Q: Which surface of the target does this nanobody cover?

A: The target is an SgcJ/EcaC family oxidoreductase from Desulfonatronovibrio. The binder covers a stretch of strands, the neighbouring loops and the edge of a helix, where hydrophobic side chains lie beside exposed backbone and a few charges. Every structure and binding effect here comes from computation, not experiment.

Q: The target sequence is: MEEKTKVSDRLKEWCQALKSADPENILACYDVHASLLPTLSSRIRRTRPELREYFEFLVQLEPGCTVQDEHVRIYGDIAINSGSYTFHVSKGGDRAAVPARFTFVYRNTGDNWLIVEHHSSLFPDD

The starting binder is: QVQLVESGGGLVQAGGSLRLSCAASGSDSIIFQRGWYRQAPGKQRELVAAILSGGIKTYADSVKGRFTLSRDNAKNTVYLQMNSLKPEDTAVYYCNVFNGDFYWGQGTQVTVSS

Computed backbone of the complex, before any changes:
């Protein structure tokens, strides 16, 4: 479905925005009222300044992301993408990888799908 | 703050084995990655082995099949079993944790004589 492809592309663009090291590029993916439950912080972010604070922290880790699995579902002007990705971080040449699972909820604002809810959690141990 | 205590290094003949241990303490923060790096004189520190979230293990190509990483969650300890050691494995081995920042042990010397 054409709309499913657009929603999947928003995840690819979000991963590209991480690599840009510019919090404004990442924030542009989110609705102004979005909530974020991030993998690397215990604190839920519910305001634009709170999201900015988190992404200012995150870009210091030179972040990147590879997607392993995704599943897009569309319900009118709401879409859900859930799956798994791995964060790749580095600091001073030291590197780490953080496998995680995600749910993104998007709302269509006419010409664009913006993130309204993002939950990211650690890939659990068996 | 995370404190890391390494043990098990030493001098060994080529073809021999050593077992390194690293116990972690001091923080309630979730640990995203645990593992071992090594640094030979004049070289950059390199990843040897790591356990990621989900229990996923990664190894440097140079040690695959010879080194085995394991963990004991009850003791908050990771182990590196090093078999078939070669002189090029000679380095200071550092235990490492990533929880949003990187933490390092003091290092333990491994010397493999020919």
């Amino acid at each position: 479905m054409e709309e499913k492809t657009k929603v999947s592309d928003r995840l690819k663009e979000w991963c590209q925005a991480l690599k840009s090291a510019d919090p404004e590029n990442i924030l542009a993916c989110y609705d102004v009222h979005a909530s974020l439950l991030p993998t690397l912080s215990s604190r839920i972010r519910r305001t634009r300044p709170e999201l900015r604070e988190y992404f200012e922290f995150l870009v210091q880790l030179e972040p990147g992301c590879t997607v392993q699995d995704e599943h897009v579902r569309i319900y009118g002007d709401i879409a859900i993408n859930s799956g798994s990705y791995t964060f790749h971080v580095s600091k001073g040449g030291d590197r780490a990888a953080v496998p995680a699972r995600f749910t993104f909820v998007y709302r269509n604002t006419g010409d664009n799908w913006l993130i309204v809810e993002h939950h990211s959690s650690l890939f659990p141990d068996d | 703050q995370v404190q890391l205590v390494e043990s098990g290094g030493g001098l060994v003949q080529a073809g021999g084995s050593l077992r390194l241990s690293c116990a972690a303490s001091g923080s309630d923060s979730i640990i995203f990655q645990r593992g071992w790096y090594r640094q030979a004189p004049g070289k950059q520190r390199e990843l040897v082995a790591a356990i990621l979230s989900g229990g996923i293990k990664t190894y440097a190509d140079s040690v695959k099949g010879r080194f085995t990483l394991s963990r004991d969650n009850a003791k908050n300890t990771v182990y590196l079993q090093m078999n078939s050691l070669k002189p090029e494995d000679t380095a200071v081995y550092y235990c490492n944790v990533f929880n949003g920042d990187f933490y390092w042990g003091q290092g333990t010397q491994v010397t493999v004589s020919s």

How are residues identified?

A: Numbering runs sequentially along each chain, not by an antibody scheme. Substitutions are always in the binder, and each round is compared with the parent sequence, the best design so far.

Q: The first round is p.Gln33Arg + p.Ser53Lys + p.Gly55Thr + p.Gly100Ser. Gln33 and Ser53 hydrogen-bond to the target backbone at Ala97 and Pro99, respectively. Gly55's backbone bonds to target Asp125, and Gly100 grazes target Phe57 and Leu61. Is this likely to make the binder stickier?

A: No, likely far less sticky, so the parent stays. No reliable pose emerges. Long, charged side chains may disrupt those backbone bonds, but no single substitution can be blamed.

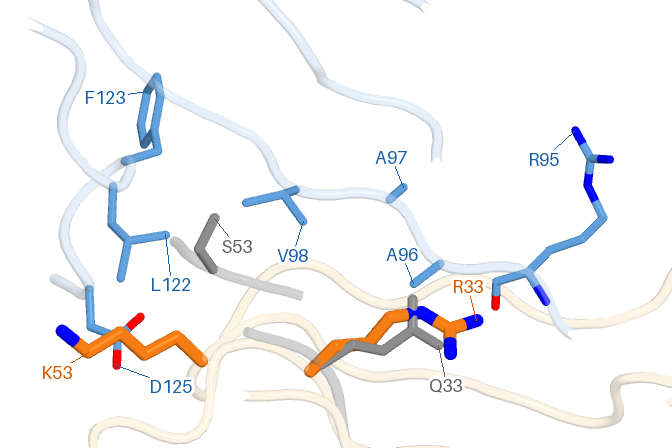
Substitutions p.Ser53Lys + p.Gln33Arg are overlaid on the parent's pose near target Ala97 and Leu122, with old side chains gray, new ones orange and target residues blue. In every panel, a dashed line is a polar contact in that particular model; only those that persist from model to model count as bonds in the text.

Q: Gly55, in CDR2, meets target Asp125 through its backbone. Assess whether p.Gly55Ser alone damages binding.

A: It doesn't; predicted binding improves, and this becomes the parent. Ser55 keeps the same bond, so the contacts don't explain the gain. Serine may make the loop less floppy.

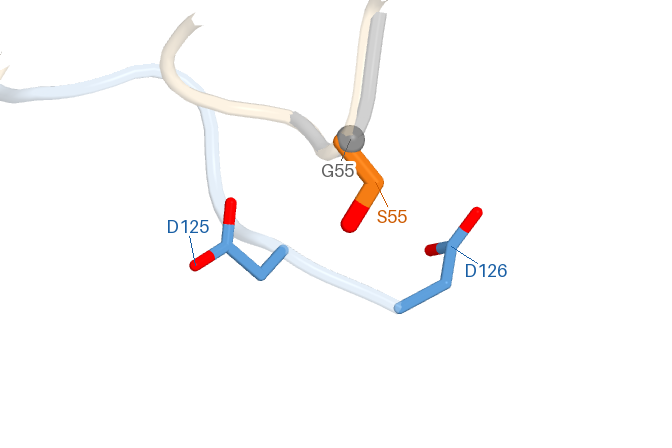
Substitution p.Gly55Ser appears beside target Asp125 and Asp126.

Q: Ser53 touches target Pro99 and Leu122, Gly100 skims the helix, and CDR3's Phe98 rests on target Leu61, Val89, Ala96 and Val98. Does p.Ser53Arg + p.Phe98Tyr + p.Gly100Asn strengthen or weaken the complex?

A: It weakens the modelled complex and is dropped. Arg53 reaches target Phe123 and Asp125 but loses the Pro99 bond, while binder Gly54 trades its bonds to Phe123 and Asp125 for one to Pro124. Tyr98 loses target Leu61 and Val98. Asn100 gains a backbone bond to target Lys91, apparently too little compensation.

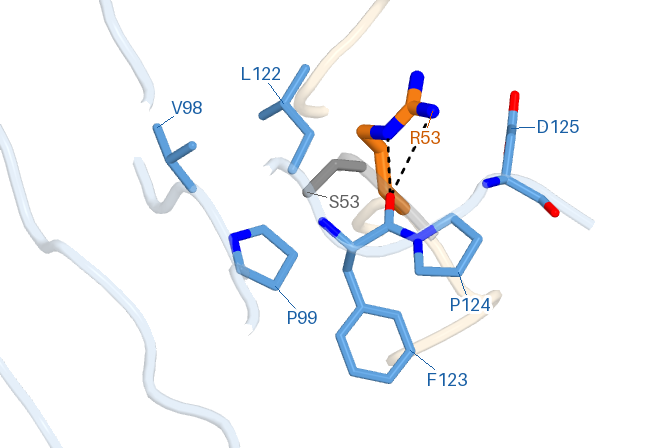
Substitution p.Ser53Arg is shown near target Pro99, Leu122, Phe123 and Asp125.

Q: Phe32, in CDR1, sits against target Leu40, Val98 and Leu122. Would the p.Phe32Tyr variant hurt the binder's grip?

A: No, predicted binding holds about steady, and the parent keeps Phe32. Tyrosine covers the same residues, its hydroxyl adding no evident bond.

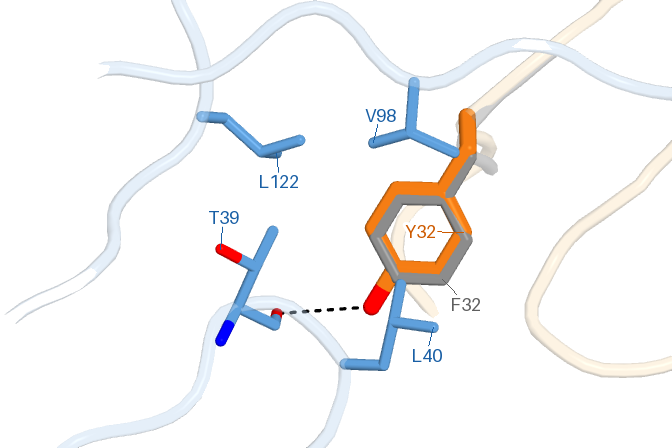
Substitution p.Phe32Tyr is drawn with target Thr39, Leu40, Val98 and Leu122.

Q: Leu52 lies on target Ala97 and Pro99, Ser53 bonds to Pro99, and Phe98 occupies the hydrophobic patch around target Val89. Is p.Leu52Ile + p.Ser53Arg + p.Phe98Leu likely to make the binder stickier?

A: No, likely much less sticky, and the parent stands. The binder cannot be placed with confidence. Losing the ring at 98 or crowding position 53 could each contribute.

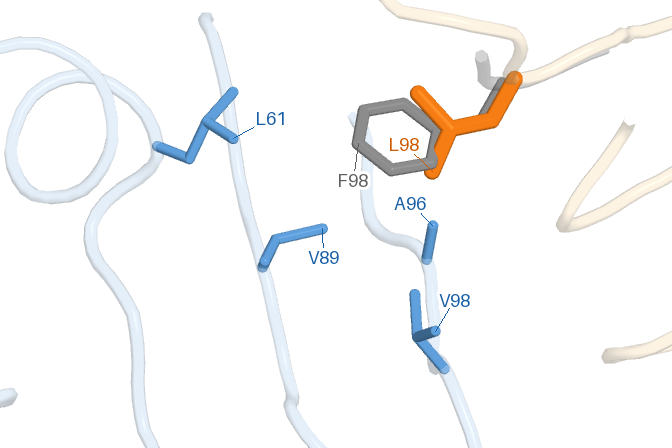
Substitution p.Phe98Leu is superimposed on the parent's pose near target Leu61, Val89, Ala96 and Val98.

Q: Assess whether p.Phe98Ile alone, replacing the ring on target Leu61, Val89, Ala96 and Val98, damages binding.

A: It does; predicted binding suffers badly, so Phe98 stays. No convincing pose remains. Hydrophobicity alone seems insufficient: the shorter, branched isoleucine probably cannot span the patch as a flat ring does.

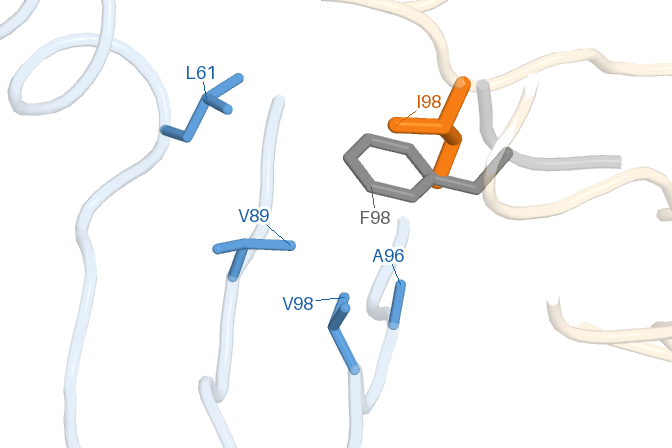
Substitution p.Phe98Ile is shown with target Leu61, Val89, Ala96 and Val98.

Q: Ile30 brushes target Leu122, Ser55 bonds to Asp125, and Gly100 grazes the helix. Phe102, in CDR3, lies across target Lys91, Asp94, Arg95 and Ala96. Does p.Ile30Trp + p.Ser55Asn + p.Gly100Asn + p.Phe102Gly strengthen or weaken the complex?

A: It weakens it greatly in the prediction and is discarded. The pose becomes uncertain. Removing the ring at 102 is a plausible cause, though not isolated here.

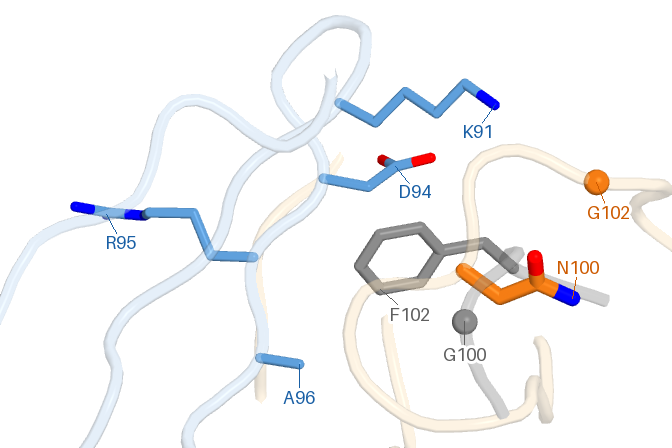
Substitutions p.Phe102Gly + p.Gly100Asn are laid onto the parent's pose beside target Lys91, Asp94, Arg95 and Ala96.

Q: CDR1's Asp28 and Ser29 have no lasting target contact, Leu52 covers target Ala97 and Pro99, and Ser55 bonds to Asp125. Would p.Asp28Glu + p.Ser29Tyr + p.Leu52Ser + p.Ser55Gly hurt the grip?

A: Yes, it is expected to weaken binding sharply, and the parent remains. Positions 28 and 29 still make no steady contact. Ser52 loses Ala97, Gly55 only skims Asp125, and binder Ser53 slips off target Leu122. Smaller side chains probably leave CDR2 poorly seated.

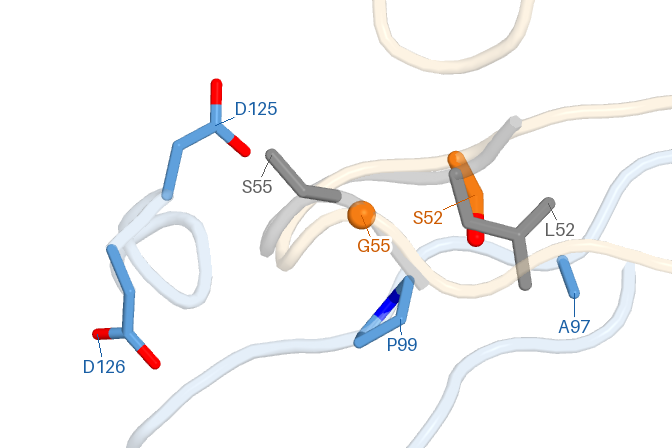
Substitutions p.Leu52Ser + p.Ser55Gly appear with target Ala97, Pro99 and Asp125.

Q: Arg34 has no steady target partner, Leu52 covers target Ala97 and Pro99, and Gly100 hardly reaches Phe57 and Leu61. Is p.Arg34Met + p.Leu52Tyr + p.Gly100Leu likely to make the binder stickier?

A: Yes, likely stickier, and all three carry forward. Met34 stays out of contact, Tyr52 keeps leucine's partners, and Leu100 now presses on target Leu40 and Phe57. Elsewhere, binder Ile30 settles on target Leu122, binder Asn73 bonds to target Asp125, and binder Phe102 reaches target Ser90. Burying more hydrophobic surface probably helps, but the credit is shared.

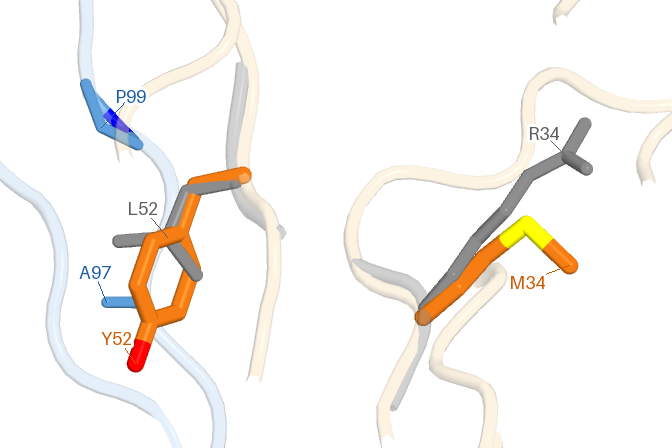
Substitutions p.Leu52Tyr + p.Arg34Met are drawn with target Ala97 and Pro99.

Q: Phe32 still covers target Leu40, Val98 and Leu122. Assess whether p.Phe32Asn damages binding.

A: It does; modelled binding suffers heavily, and the parent is unchanged. Asn32 loses Leu40, and binder Leu100 loses target Phe57. A small polar amide seems a poor filler for this greasy site.

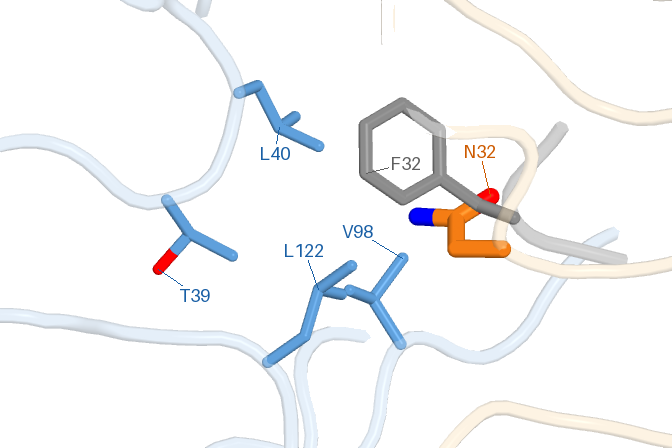
Substitution p.Phe32Asn is shown near target Leu40, Val98 and Leu122.

Q: Phe102 now spans target Ser90, Lys91, Asp94, Arg95 and Ala96. Does p.Phe102Leu strengthen or weaken the complex?

A: It weakens the predicted complex severely, so Phe102 stays. No dependable pose is found. This shallow-looking stretch probably needs a broad ring to lie along its backbone and side-chain stems.

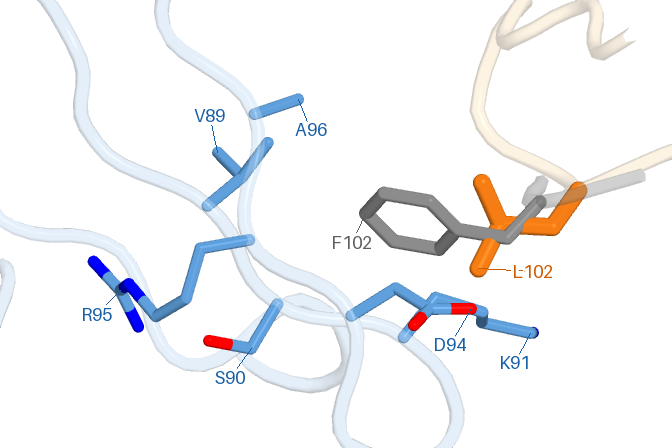
Substitution p.Phe102Leu appears beside target Ser90, Lys91, Asp94, Arg95 and Ala96.

Q: With Phe32 on target Leu40, Val98 and Leu122, would p.Phe32Tyr hurt the current parent's grip?

A: No, it is predicted to improve it, and Tyr32 is adopted. Its partners are unchanged, while binder Phe98 loses target Val98 and binder Phe102 loses target Ser90, so contacts don't account for the gain. The same substitution was neutral earlier, suggesting that its value depends on the surrounding sequence.

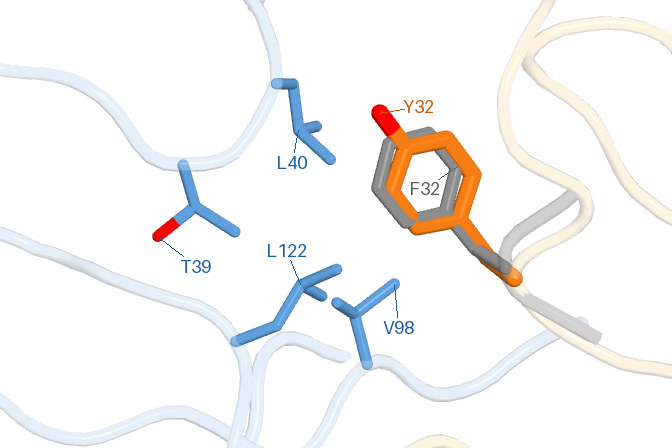
Substitution p.Phe32Tyr is shown in this parent with target Thr39, Leu40, Val98 and Leu122.

Q: Ser29 makes no steady contact with the target. Is p.Ser29Gly likely to make the binder stickier?

A: No, likely about unchanged, and Ser29 stays. Glycine also sits clear of the target, presumably with little to gain or lose.

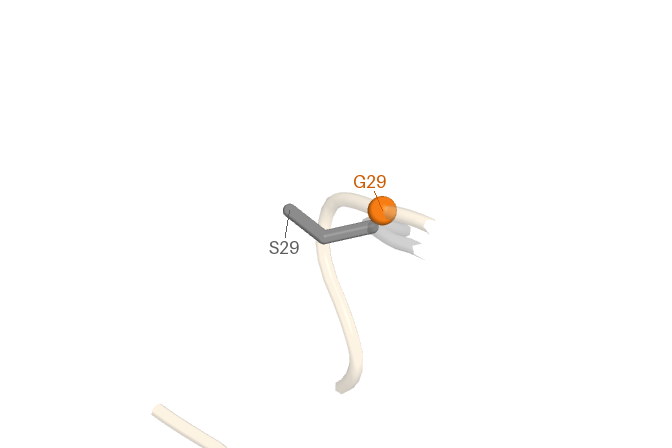
Substitution p.Ser29Gly is shown with no target residue near enough to draw.

Q: Tyr52 covers target Ala97 and Pro99, while binder Asn99 has no steady partner. Leu100 touches target Leu40 and Phe57, and Asp101 forms a salt bridge with target Lys91. Assess whether p.Tyr52Ala + p.Asn99Asp + p.Leu100Gly + p.Asp101Asn damages binding.

A: It does; computed binding falls steeply, and the set is rejected. Ala52 keeps only Pro99, Asp99 finds no partner, Gly100 merely grazes target Leu61, and the salt bridge disappears. Binder Gln33 gains a bond to target Arg95's backbone and Phe98 regains target Val98, but the losses apparently dominate.

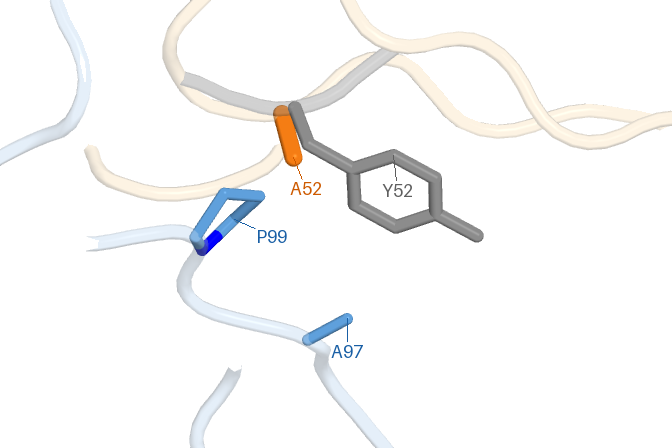
Substitution p.Tyr52Ala is drawn with target Ala97 and Pro99.

Q: Ser55 now bonds to target Asp125 through both backbone and side chain, and Ile56 touches target Pro99. Asp101 pairs with target Lys91, and Phe102 covers Lys91 and Asp94 through Ala96. Does p.Ser55Ala + p.Ile56Phe + p.Asp101Glu + p.Phe102Trp strengthen or weaken the complex?

A: It strengthens the modelled complex and becomes the parent. Ala55 keeps only the backbone bond, and Glu101 loses the salt bridge. However, Phe56 adds target Phe123, while Trp102 adds target Leu61, Val89 and Ser90 and hydrogen-bonds to Arg95's backbone. The larger rings plausibly outweigh the lost polar contacts, though neither is tested alone.

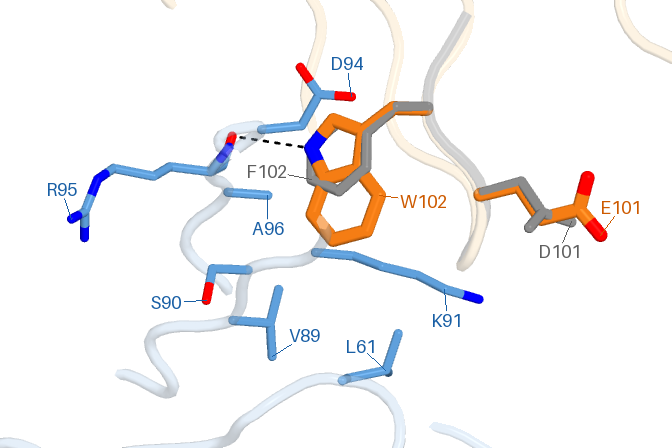
Substitutions p.Phe102Trp + p.Asp101Glu appear with target Leu61, Val89, Lys91 and Arg95.

Q: Ile30 rests on target Leu122, and Gly54's backbone bonds to target Phe123 and Asp125. Phe56 covers target Pro99 and Phe123, and Leu100 covers Leu40 and Phe57. Would p.Ile30Lys + p.Gly54Ser + p.Phe56Tyr + p.Leu100Gly hurt the grip?

A: Yes, predicted binding weakens drastically, and the parent holds. No trustworthy pose results. Hydrophobic contacts are probably lost, and position 54 may need glycine's backbone freedom, but these effects cannot be separated.

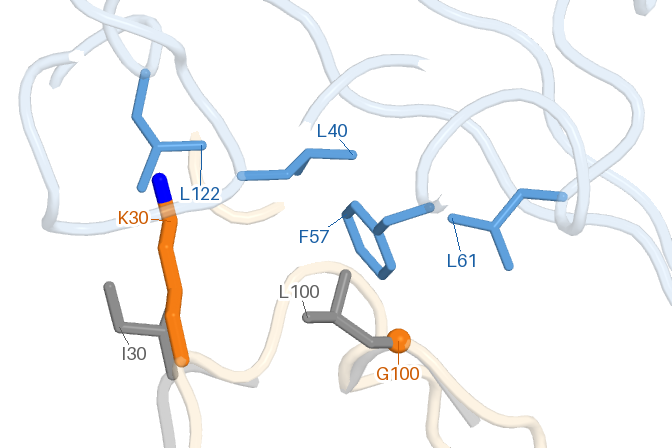
Substitutions p.Leu100Gly + p.Ile30Lys are overlaid on the parent's pose near target Leu40, Phe57 and Leu122.

Q: Ser53 bonds to target Pro99's backbone and nestles against Leu122. Is p.Ser53Glu likely to make the binder stickier?

A: No, likely far less sticky, so Ser53 remains. The binder has no assured placement. Variants carrying lysine or arginine here also fared worse, albeit with other substitutions, suggesting that this spot suits a small hydrogen-bonding residue over a long one of either charge.

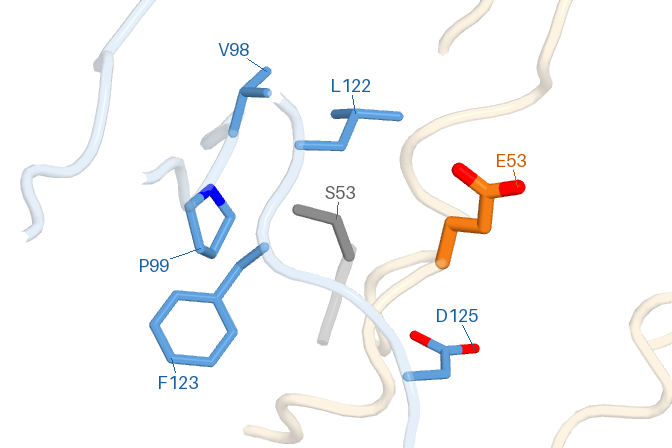
Substitution p.Ser53Glu is superimposed on the parent's pose near target Pro99, Leu122 and Asp125.

Q: Which design comes out best overall?

A: The one carrying p.Phe32Tyr + p.Arg34Met + p.Leu52Tyr + p.Gly55Ala + p.Ile56Phe + p.Gly100Leu + p.Asp101Glu + p.Phe102Trp. It is predicted to bind far better than the start, with a confidently modelled interface.

Its sequence is: QVQLVESGGGLVQAGGSLRLSCAASGSDSIIYQMGWYRQAPGKQRELVAAIYSGAFKTYADSVKGRFTLSRDNAKNTVYLQMNSLKPEDTAVYYCNVFNLEWYWGQGTQVTVSS

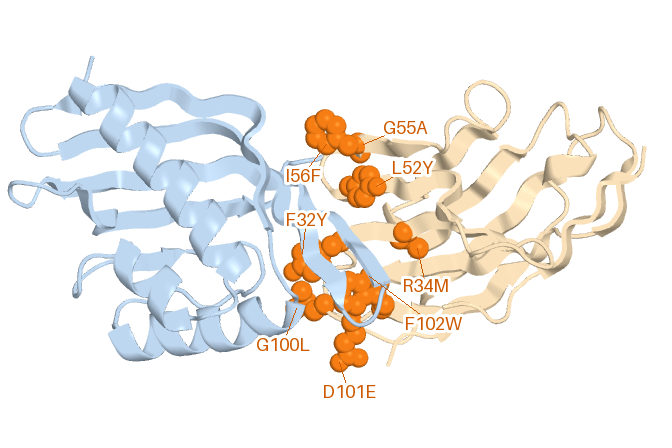
The whole final complex shows the target in pale blue and the binder in pale orange, with side chains that differ from the start as orange spheres.

Q: What does this target want from a binder?

A: The predictions favor aromatic rings at three binder positions: 32 against target Leu40, Val98 and Leu122; 98 against Val89 and Ala96; and 102 along Lys91 and Asp94 through Ala96. They also favor, on evidence from combined substitutions, bulky hydrophobic side chains at 52 and 56 around target Pro99, and leucine at 100 against Leu40 and Phe57.

CDR2's tip appears to need small residues: Ser53, Gly54, and serine or alanine at 55, bonding to the target's backbone and Asp125. Binder Gln33 holds the backbone of target Ala97, while framework Arg71 and Asn73 hold target Asp125 and Trp104 rests on target Asp94. The salt bridge to target Lys91 looks dispensable when other contacts compensate.

The predictions argue against a small polar residue at 32, aliphatic replacements for the rings at 98 and 102, shrinking 52 or 100, and long charged side chains at 53.